The target is a bacteriocin immunity protein from Dialister.

Target sequence: MDSGMYTEREMQCVKEGMGAVRSVLSGTDTEAKRRLLFYLDWYMDPYYKQDISGIKNDLKEILEKVAVSPEEEDIIDEALHLLEGYTDPPYPILAAYWGNLSEKHKPKALYLLQGAG

Starting binder sequence: SRELTKLKNRAKMKNQYLAMMISAEGGVTAQMVIELIGGIAWITDQFIELAKKLGDKKMLKEALETQAEFLRLKKEAEKKAAELAKKEAAEAGQ

Predicted structure:
Amino acid sequence: MDSGMYTEREMQCVKEGMGAVRSVLSGTDTEAKRRLLFYLDWYMDPYYKQDISGIKNDLKEILEKVAVSPEEEDIIDEALHLLEGYTDPPYPILAAYWGNLSEKHKPKALYLLQGAG
Amino acid sequence: SRELTKLKNRAKMKNQYLAMMISAEGGVTAQMVIELIGGIAWITDQFIELAKKLGDKKMLKEALETQAEFLRLKKEAEKKAAELAKKEAAEAGQ
């Protein structure tokens, strides 16, 4: 079993580029979204030494859009966790649309926006 | 500090993922579990180290509590990873 293998599908999606990532995360396949977001927790973590410096801003924008979209609760939760763990302010999309978030998610969104200040 | 808060939240999130993998009935490989164990070990060490460097006694307490939770989960996770590795080897030998 290959180290770092979550699935080849998710790895290939990221290798194809941010257009493919956006397509999955804006699409209708909820399980594909969950799997891709779970893979991103590995991919974005500096411990695993994936160089994301060239696409970090694109990933941040994509994740902000997911967080403010009408997604399942766990998908929004995961997008917020990835933003919190692996990205830095500012969060202009989150700031503009955070009113869309449920009361459950608003506290973490507020925490993220504190750095945008 | 914002850096301490990021380390805390990353470590807690990864502990949650490890607990989920221990309980999972499918979709988890031995390598996924092993990699997560390594990542949590590293991030909790960084959390403890930075809290000490900054003299933040409250965050150091949180870092040690997070490490204690990880160590409880690690014993179960290593057992799960060993079981998964054995199953994967049997399937590969078919």
């Amino acid at each position: 079993m290959d180290s770092g293998m979550y699935t080849e599908r998710e790895m290939q999606c990221v290798k194809e580029g941010m257009g493919a990532v956006r397509s999955v995360l804006s699409g209708t396949d909820t399980e594909a979204k969950r799997r891709l977001l779970f893979y991103l927790d590995w991919y974005m973590d500096p411990y695993y030494k994936q160089d994301i410096s060239g696409i970090k801003n694109d990933l941040k924008e994509i994740l902000e859009k997911v967080a403010v979209s009408p997604e399942e609760e766990d998908i929004i939760d995961e997008a917020l966790h990835l933003l919190e763990g692996y990205t830095d302010p500012p969060y202009p999309i989150l700031a503009a649309y955070w009113g869309n978030l449920s009361e459950k998610h608003k506290p973490k969104a507020l925490y993220l926006l504190q750095g945008a200040g | 500090s914002r850096e301490l808060t990021k380390l805390k939240n990353r470590a807690k999130m990864k502990n949650q993922y490890l607990a989920m993998m221990i309980s999972a009935e499918g979709g988890v490989t031995a390598q996924m579990v092993i990699e997560l164990i390594g990542g949590i070990a590293w991030i909790t060490d960084q959390f403890i180290e930075l809290a000490k460097k900054l003299g933040d006694k409250k965050m150091l307490k949180e870092a040690l509590e997070t490490q204690a939770e990880f160590l409880r989960l690690k014993k179960e996770a290593e057992k799960k990873a060993a079981e998964l590795a054995k199953k994967e080897a049997a399937e590969a030998g078919q």

Nothing here is measured: all structures and binding outcomes are a model's predictions.

What happens when the binder takes Thr5→Arg and Met20→Arg in helix 1, with Gly39→Ala in helix 2? Thr5 rests against target Tyr111, Met20 has no lasting partner, and Gly39 grazes target Tyr47 and Tyr48.

Result: Predicted affinity rises, and this variant becomes the working design. Arg5 forms a salt bridge with target Glu84 and a hydrogen bond with Tyr111, Arg20 pairs with target Glu78, and Ala39 settles against target Tyr47 and Tyr48. Both charge pairing and a snugger fit may contribute.

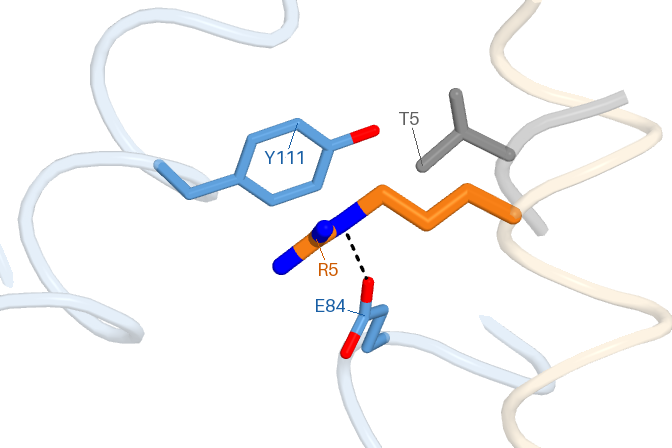
Thr5→Arg near target Glu84 and Tyr111, with the old side chain gray, the new one orange and target residues blue. Dashes in these pictures mark polar contacts in a single prediction; the text goes by what most predictions agree on, which may be fewer bonds.

How do Arg2→Met, Arg5→Glu and Lys6→Ala fare at the start of helix 1? Arg2 and Lys6 form salt bridges with target Asp88, as Arg5 does with target Glu84.

Result: The variant is predicted to bind far worse, and the model cannot place it reliably. Removing three positive charges and adding a negative one probably suits this acidic patch poorly.

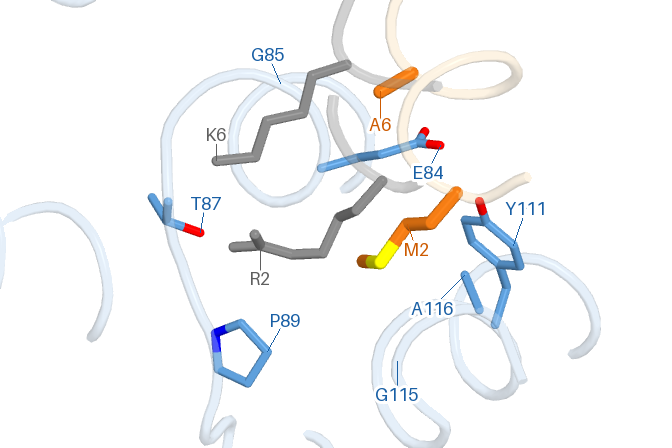
Arg2→Met and Lys6→Ala, with target Glu84, Thr87 and Pro89.

What does Ala39→Ser do alone? It adds a hydroxyl to the methyl group lying against target Tyr47 and Tyr48.

Result: The replacement is expected to hurt, so alanine stays. Ser39 keeps both tyrosine contacts and hydrogen-bonds to target Asp45, while binder Lys14 loses its close fit against that aspartate. This exchange does not clearly explain the decline, but an added hydrogen bond is evidently no guarantee of improvement.

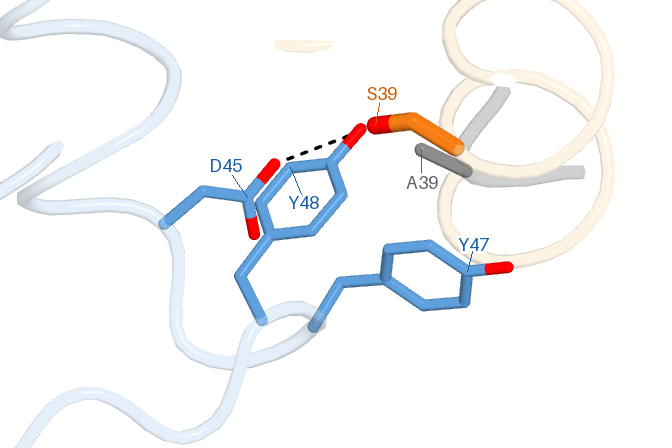
Ala39→Ser beside target Asp45, Tyr47 and Tyr48.

What follows from Arg2→Asn, Met13→Phe and Lys14→Tyr in helix 1? Arg2 pairs with target Asp88, and Met13 touches target Asp41 and His81. Lys14 bridges target Asp41 and Asp45 and hydrogen-bonds to Tyr86.

Result: Predicted affinity falls sharply, leaving no dependable bound structure. Lost salt bridges or crowding by two aromatic rings could be responsible.

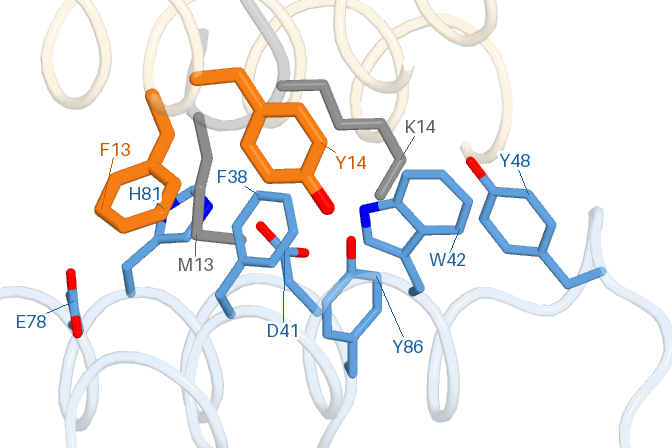
Lys14→Tyr and Met13→Phe, with target Asp41, His81 and Tyr86.

How does the binder respond to Lys6→His, Arg10→Tyr and Ala39→Leu? Lys6 engages target Asp88 and the Thr87 backbone. Arg10, a turn further along, pairs with target Asp45 and leans on Tyr86, while Ala39 meets target Tyr47 and Tyr48.

Result: By the model, it is much less likely to bind, and its position is uncertain. Tyrosine and mostly neutral histidine are probably poor substitutes for positive charges, and leucine may be too bulky.

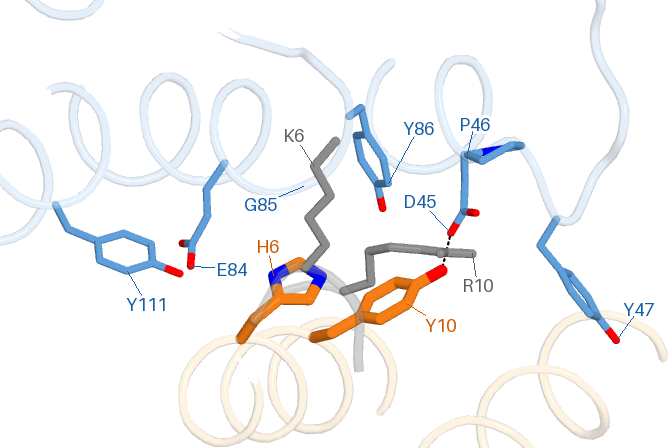
Arg10→Tyr and Lys6→His, with target Asp45, Gly85 and Tyr86.

What about Arg2→Lys, Lys14→Ser and Glu35→Gln? Arg2 pairs with target Asp88 and Lys14 with target Asp41 and Asp45, while Glu35 in helix 2 only brushes target Trp42 and Tyr48.

Result: Predicted affinity is far lower, with no trustworthy contacts to inspect. Short, neutral serine cannot reproduce the salt bridges of Lys14, a plausible cause, though the other replacements may share the blame.

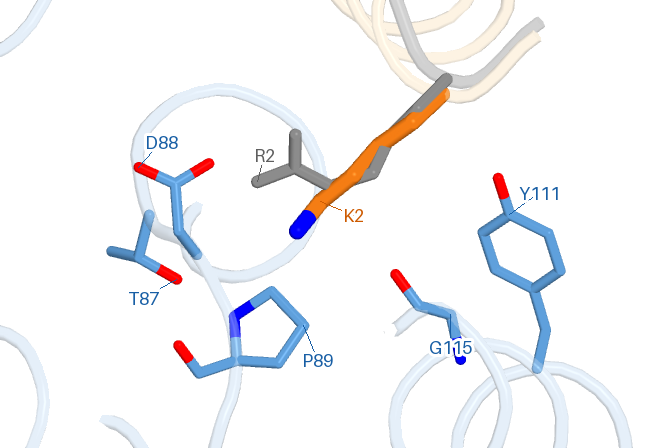
Arg2→Lys laid onto the working design's pose, near target Thr87, Asp88 and Pro89.

Where do Lys6→Tyr, Arg10→Lys and Met32→Trp lead? Lys6 and Arg10 pair with target Asp88 and Asp45 respectively, and Met32 in helix 2 lies against target Met5 and Tyr6.

Result: Together they are expected to hurt badly, and the model settles on no clear arrangement. The charge lost at position 6, lysine's shorter reach and tryptophan's bulk are all possible reasons.

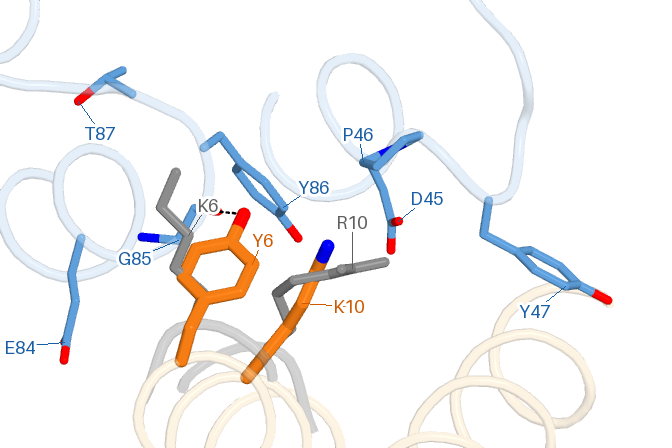
Arg10→Lys and Lys6→Tyr, with target Asp45, Tyr86 and Thr87.

What is the effect of Arg10→Gln, Gly27→Val and Met32→Tyr? Arg10 contacts target Asp45 and Tyr86, Gly27 in a binder loop skims target Tyr6, and Met32 touches target Met5 and Tyr6.

Result: This variant is predicted to bind much worse and cannot be placed with confidence. Glutamine gives up the charge facing Asp45, and valine might strain the loop.

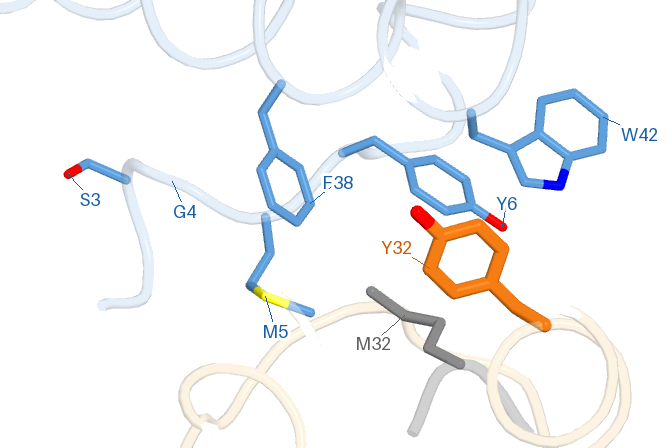
Met32→Tyr near target Met5, Tyr6, Phe38 and Trp42.

How do Lys6→Arg, Tyr17→Val and Ala39→Asp compare with the working design? Lys6 pairs with target Asp88, Tyr17 in helix 1 rests on target Phe38 and Asp41, and Ala39 on target Tyr47 and Tyr48.

Result: Predicted affinity is essentially unchanged, and the replacements are not kept. Arg6 retains the salt bridge and hydrogen-bonds to the target backbone at Glu84 and Thr87, while Val17 meets target Phe38 and Trp42. Asp39 hydrogen-bonds to target Tyr48 but sits near the like charge of Asp45. Gains and losses may cancel.

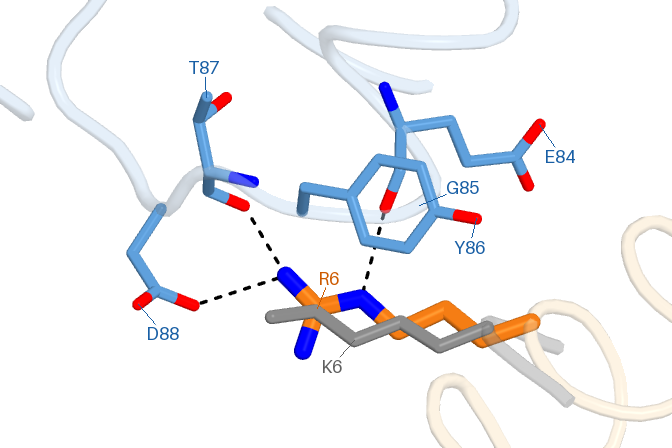
Lys6→Arg beside target Glu84 through Asp88.

What comes of Arg5→Gly, Lys6→Met and Tyr17→Phe? Arg5 engages target Glu84 and Tyr111, Lys6 reaches target Asp88, and Tyr17 touches target Phe38 and Asp41.

Result: The model finds binding far less likely and offers no reliable complex. Two salt-bridging side chains are gone and glycine may loosen the helix; the effect of removing tyrosine's hydroxyl cannot be separated out.

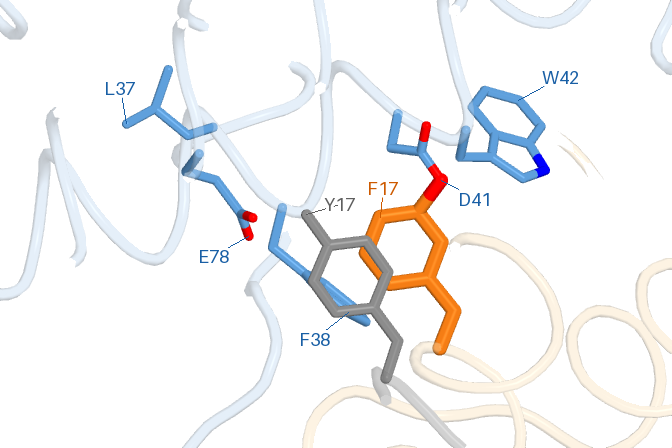
Tyr17→Phe, with target Phe38, Asp41 and Glu78.

What if the binder carries Asn9→Gln, Lys14→Asn and Gly38→Met? Asn9 in helix 1 hydrogen-bonds to target His81, Lys14 bridges target Asp41 and Asp45, and Gly38 in helix 2 just reaches target Tyr47.

Result: A steep fall in predicted affinity follows, with the bound geometry unresolved. Losing the charge at position 14 is again a suspect, although the longer side chains at 9 and 38 could also fit poorly.

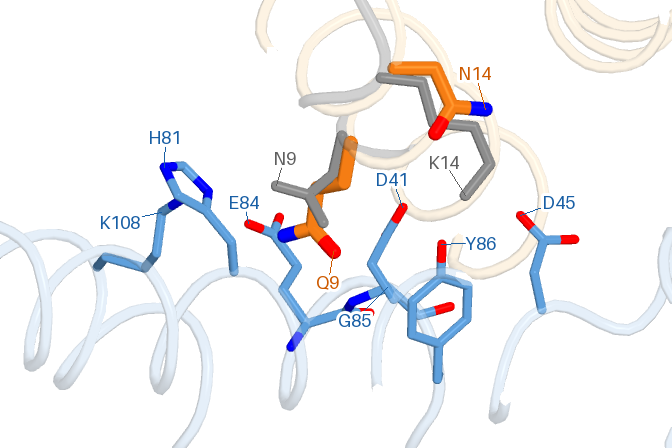
Lys14→Asn and Asn9→Gln laid onto the working design's pose, with target Asp41, Asp45 and His81.

What does the single replacement Met13→Arg change? The methionine sits midway along helix 1, against target Asp41 and His81.

Result: Predicted affinity is far higher, and Arg13 joins the working design. It keeps the His81 contact and forms salt bridges with target Asp77 and Glu78, while binder Tyr17 gains a hydrogen bond to target Asp41. Reaching both acids apparently outweighs any repulsion from nearby target Lys108.

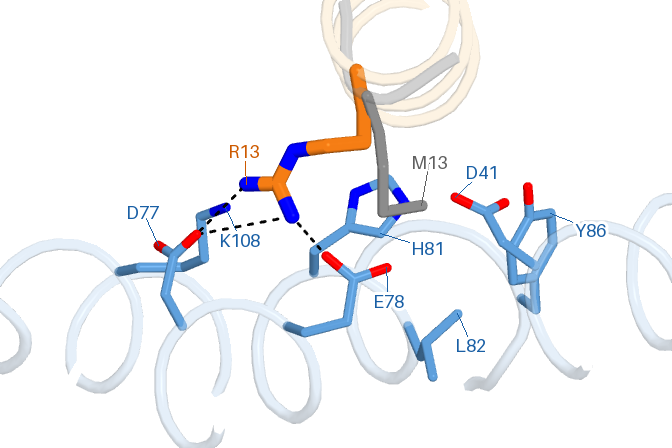
Met13→Arg among target Asp77, Glu78, His81 and Lys108.

How does this design take Ser1→Val, Arg10→Tyr and Gly27→Ile? Ser1, at the binder's tip, makes no persistent contact. Arg10 engages target Asp45 and Tyr86, and Gly27 now grazes target Gly4 and Met5.

Result: It is predicted to bind far worse, with no credible placement. Every variant replacing Arg10 fares similarly, which suggests that its contacts matter, though it is never changed alone.

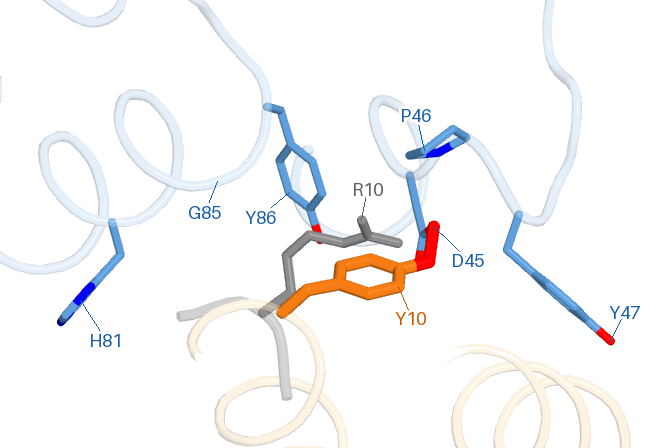
Arg10→Tyr near target Asp45, Pro46 and Tyr86.

What does Glu35→Gln do by itself? This helix 2 glutamate makes only glancing contact with target Trp42, Tyr47 and Tyr48.

Result: Predicted affinity falls, and glutamate stays. Gln35 sits more closely on target Trp42, but binder Met21 loses its contact with that ring, and binder Tyr17 its hydrogen bond to target Asp41. These indirect losses may exceed the local gain.

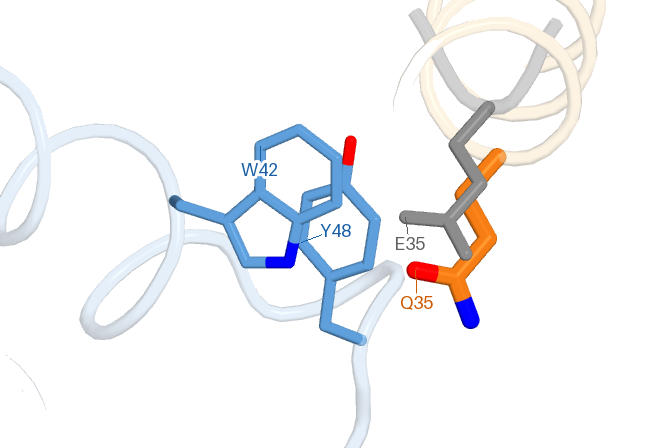
Glu35→Gln beside target Trp42 and Tyr48.

What happens with Lys6→Arg, Tyr17→Lys and Met32→Gln? Lys6 pairs with target Asp88, Tyr17 rests on target Phe38 and hydrogen-bonds to Asp41 and Glu78, and Met32 touches target Tyr6.

Result: The combination is expected to help, and all three enter the working design. Arg6 keeps the salt bridge and hydrogen-bonds to the target backbone at Glu84 and Gly85. Lys17 still touches Phe38 but now forms salt bridges with Asp41 and Glu78, and Gln32 adds a hydrogen bond to the Tyr6 backbone. Since Arg6 also appears in a variant with no net gain, the new charge at 17 is an attractive explanation, but no variant isolates it.

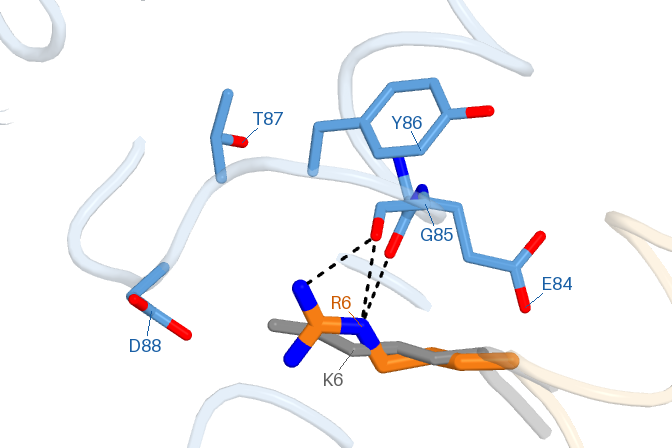
Lys6→Arg with target Glu84, Gly85 and Asp88.

How do Arg5→Trp, Met21→Ile and Ala24→His fare? Arg5 contacts target Glu84 and Tyr111. Met21 in helix 1 nestles among target Met5, Phe38 and Trp42, and Ala24 in the loop brushes target Asp2 and Met5.

Result: Predicted affinity is much lower, so the working design stands. Trp5 keeps the Tyr111 contact but loses Glu84, and neither Ile21 nor His24 holds onto the target. The missing salt bridge and hydrophobic contacts probably account for the drop.

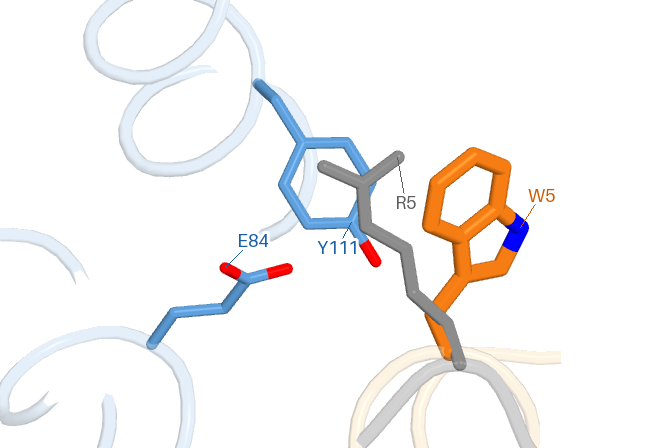
Arg5→Trp near target Glu84 and Tyr111.

Which design is best overall? It carries Thr5→Arg, Lys6→Arg, Met13→Arg, Tyr17→Lys, Met20→Arg, Met32→Gln and Gly39→Ala. It is predicted to bind far better than the start, with a confidently modelled interface.

Final binder sequence: SRELRRLKNRAKRKNQKLARMISAEGGVTAQQVIELIGAIAWITDQFIELAKKLGDKKMLKEALETQAEFLRLKKEAEKKAAELAKKEAAEAGQ

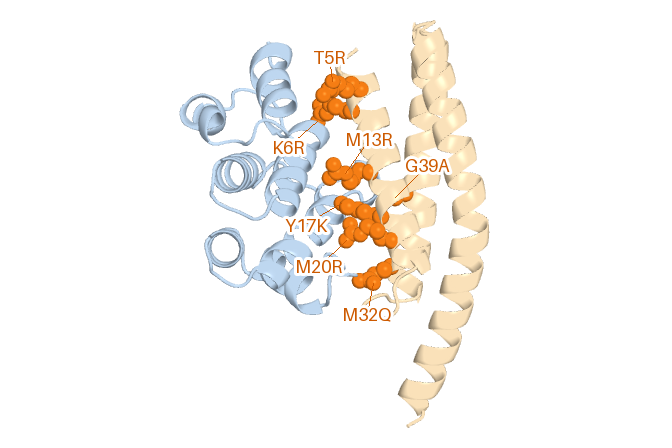
The final complex, with the target pale blue, the binder pale orange and side chains that differ from the start as orange spheres.

What does this target want from a binder? The predictions favor long, positively charged side chains along helix 1, facing the target's acids. The clearest case is Arg13, opposite target Asp77 and Glu78. Evidence elsewhere comes from combined replacements: Arg2 and Arg6 serve target Asp88, Arg5 serves target Glu84, and Arg10, Lys14 and Lys17 between them cover target Asp45, Asp41 and Glu78.

Beside these charges, the favored design fits closely against the target's aromatic rings. Met21 meets target Phe38 and Trp42, Gln32 meets target Tyr6, and small Ala39 and the binder's own Trp42 both meet target Tyr47. The predictions argue against neutralizing or reversing the helix 1 charges, trading them for bulky aromatics, or introducing serine at 39 or glutamine at 35.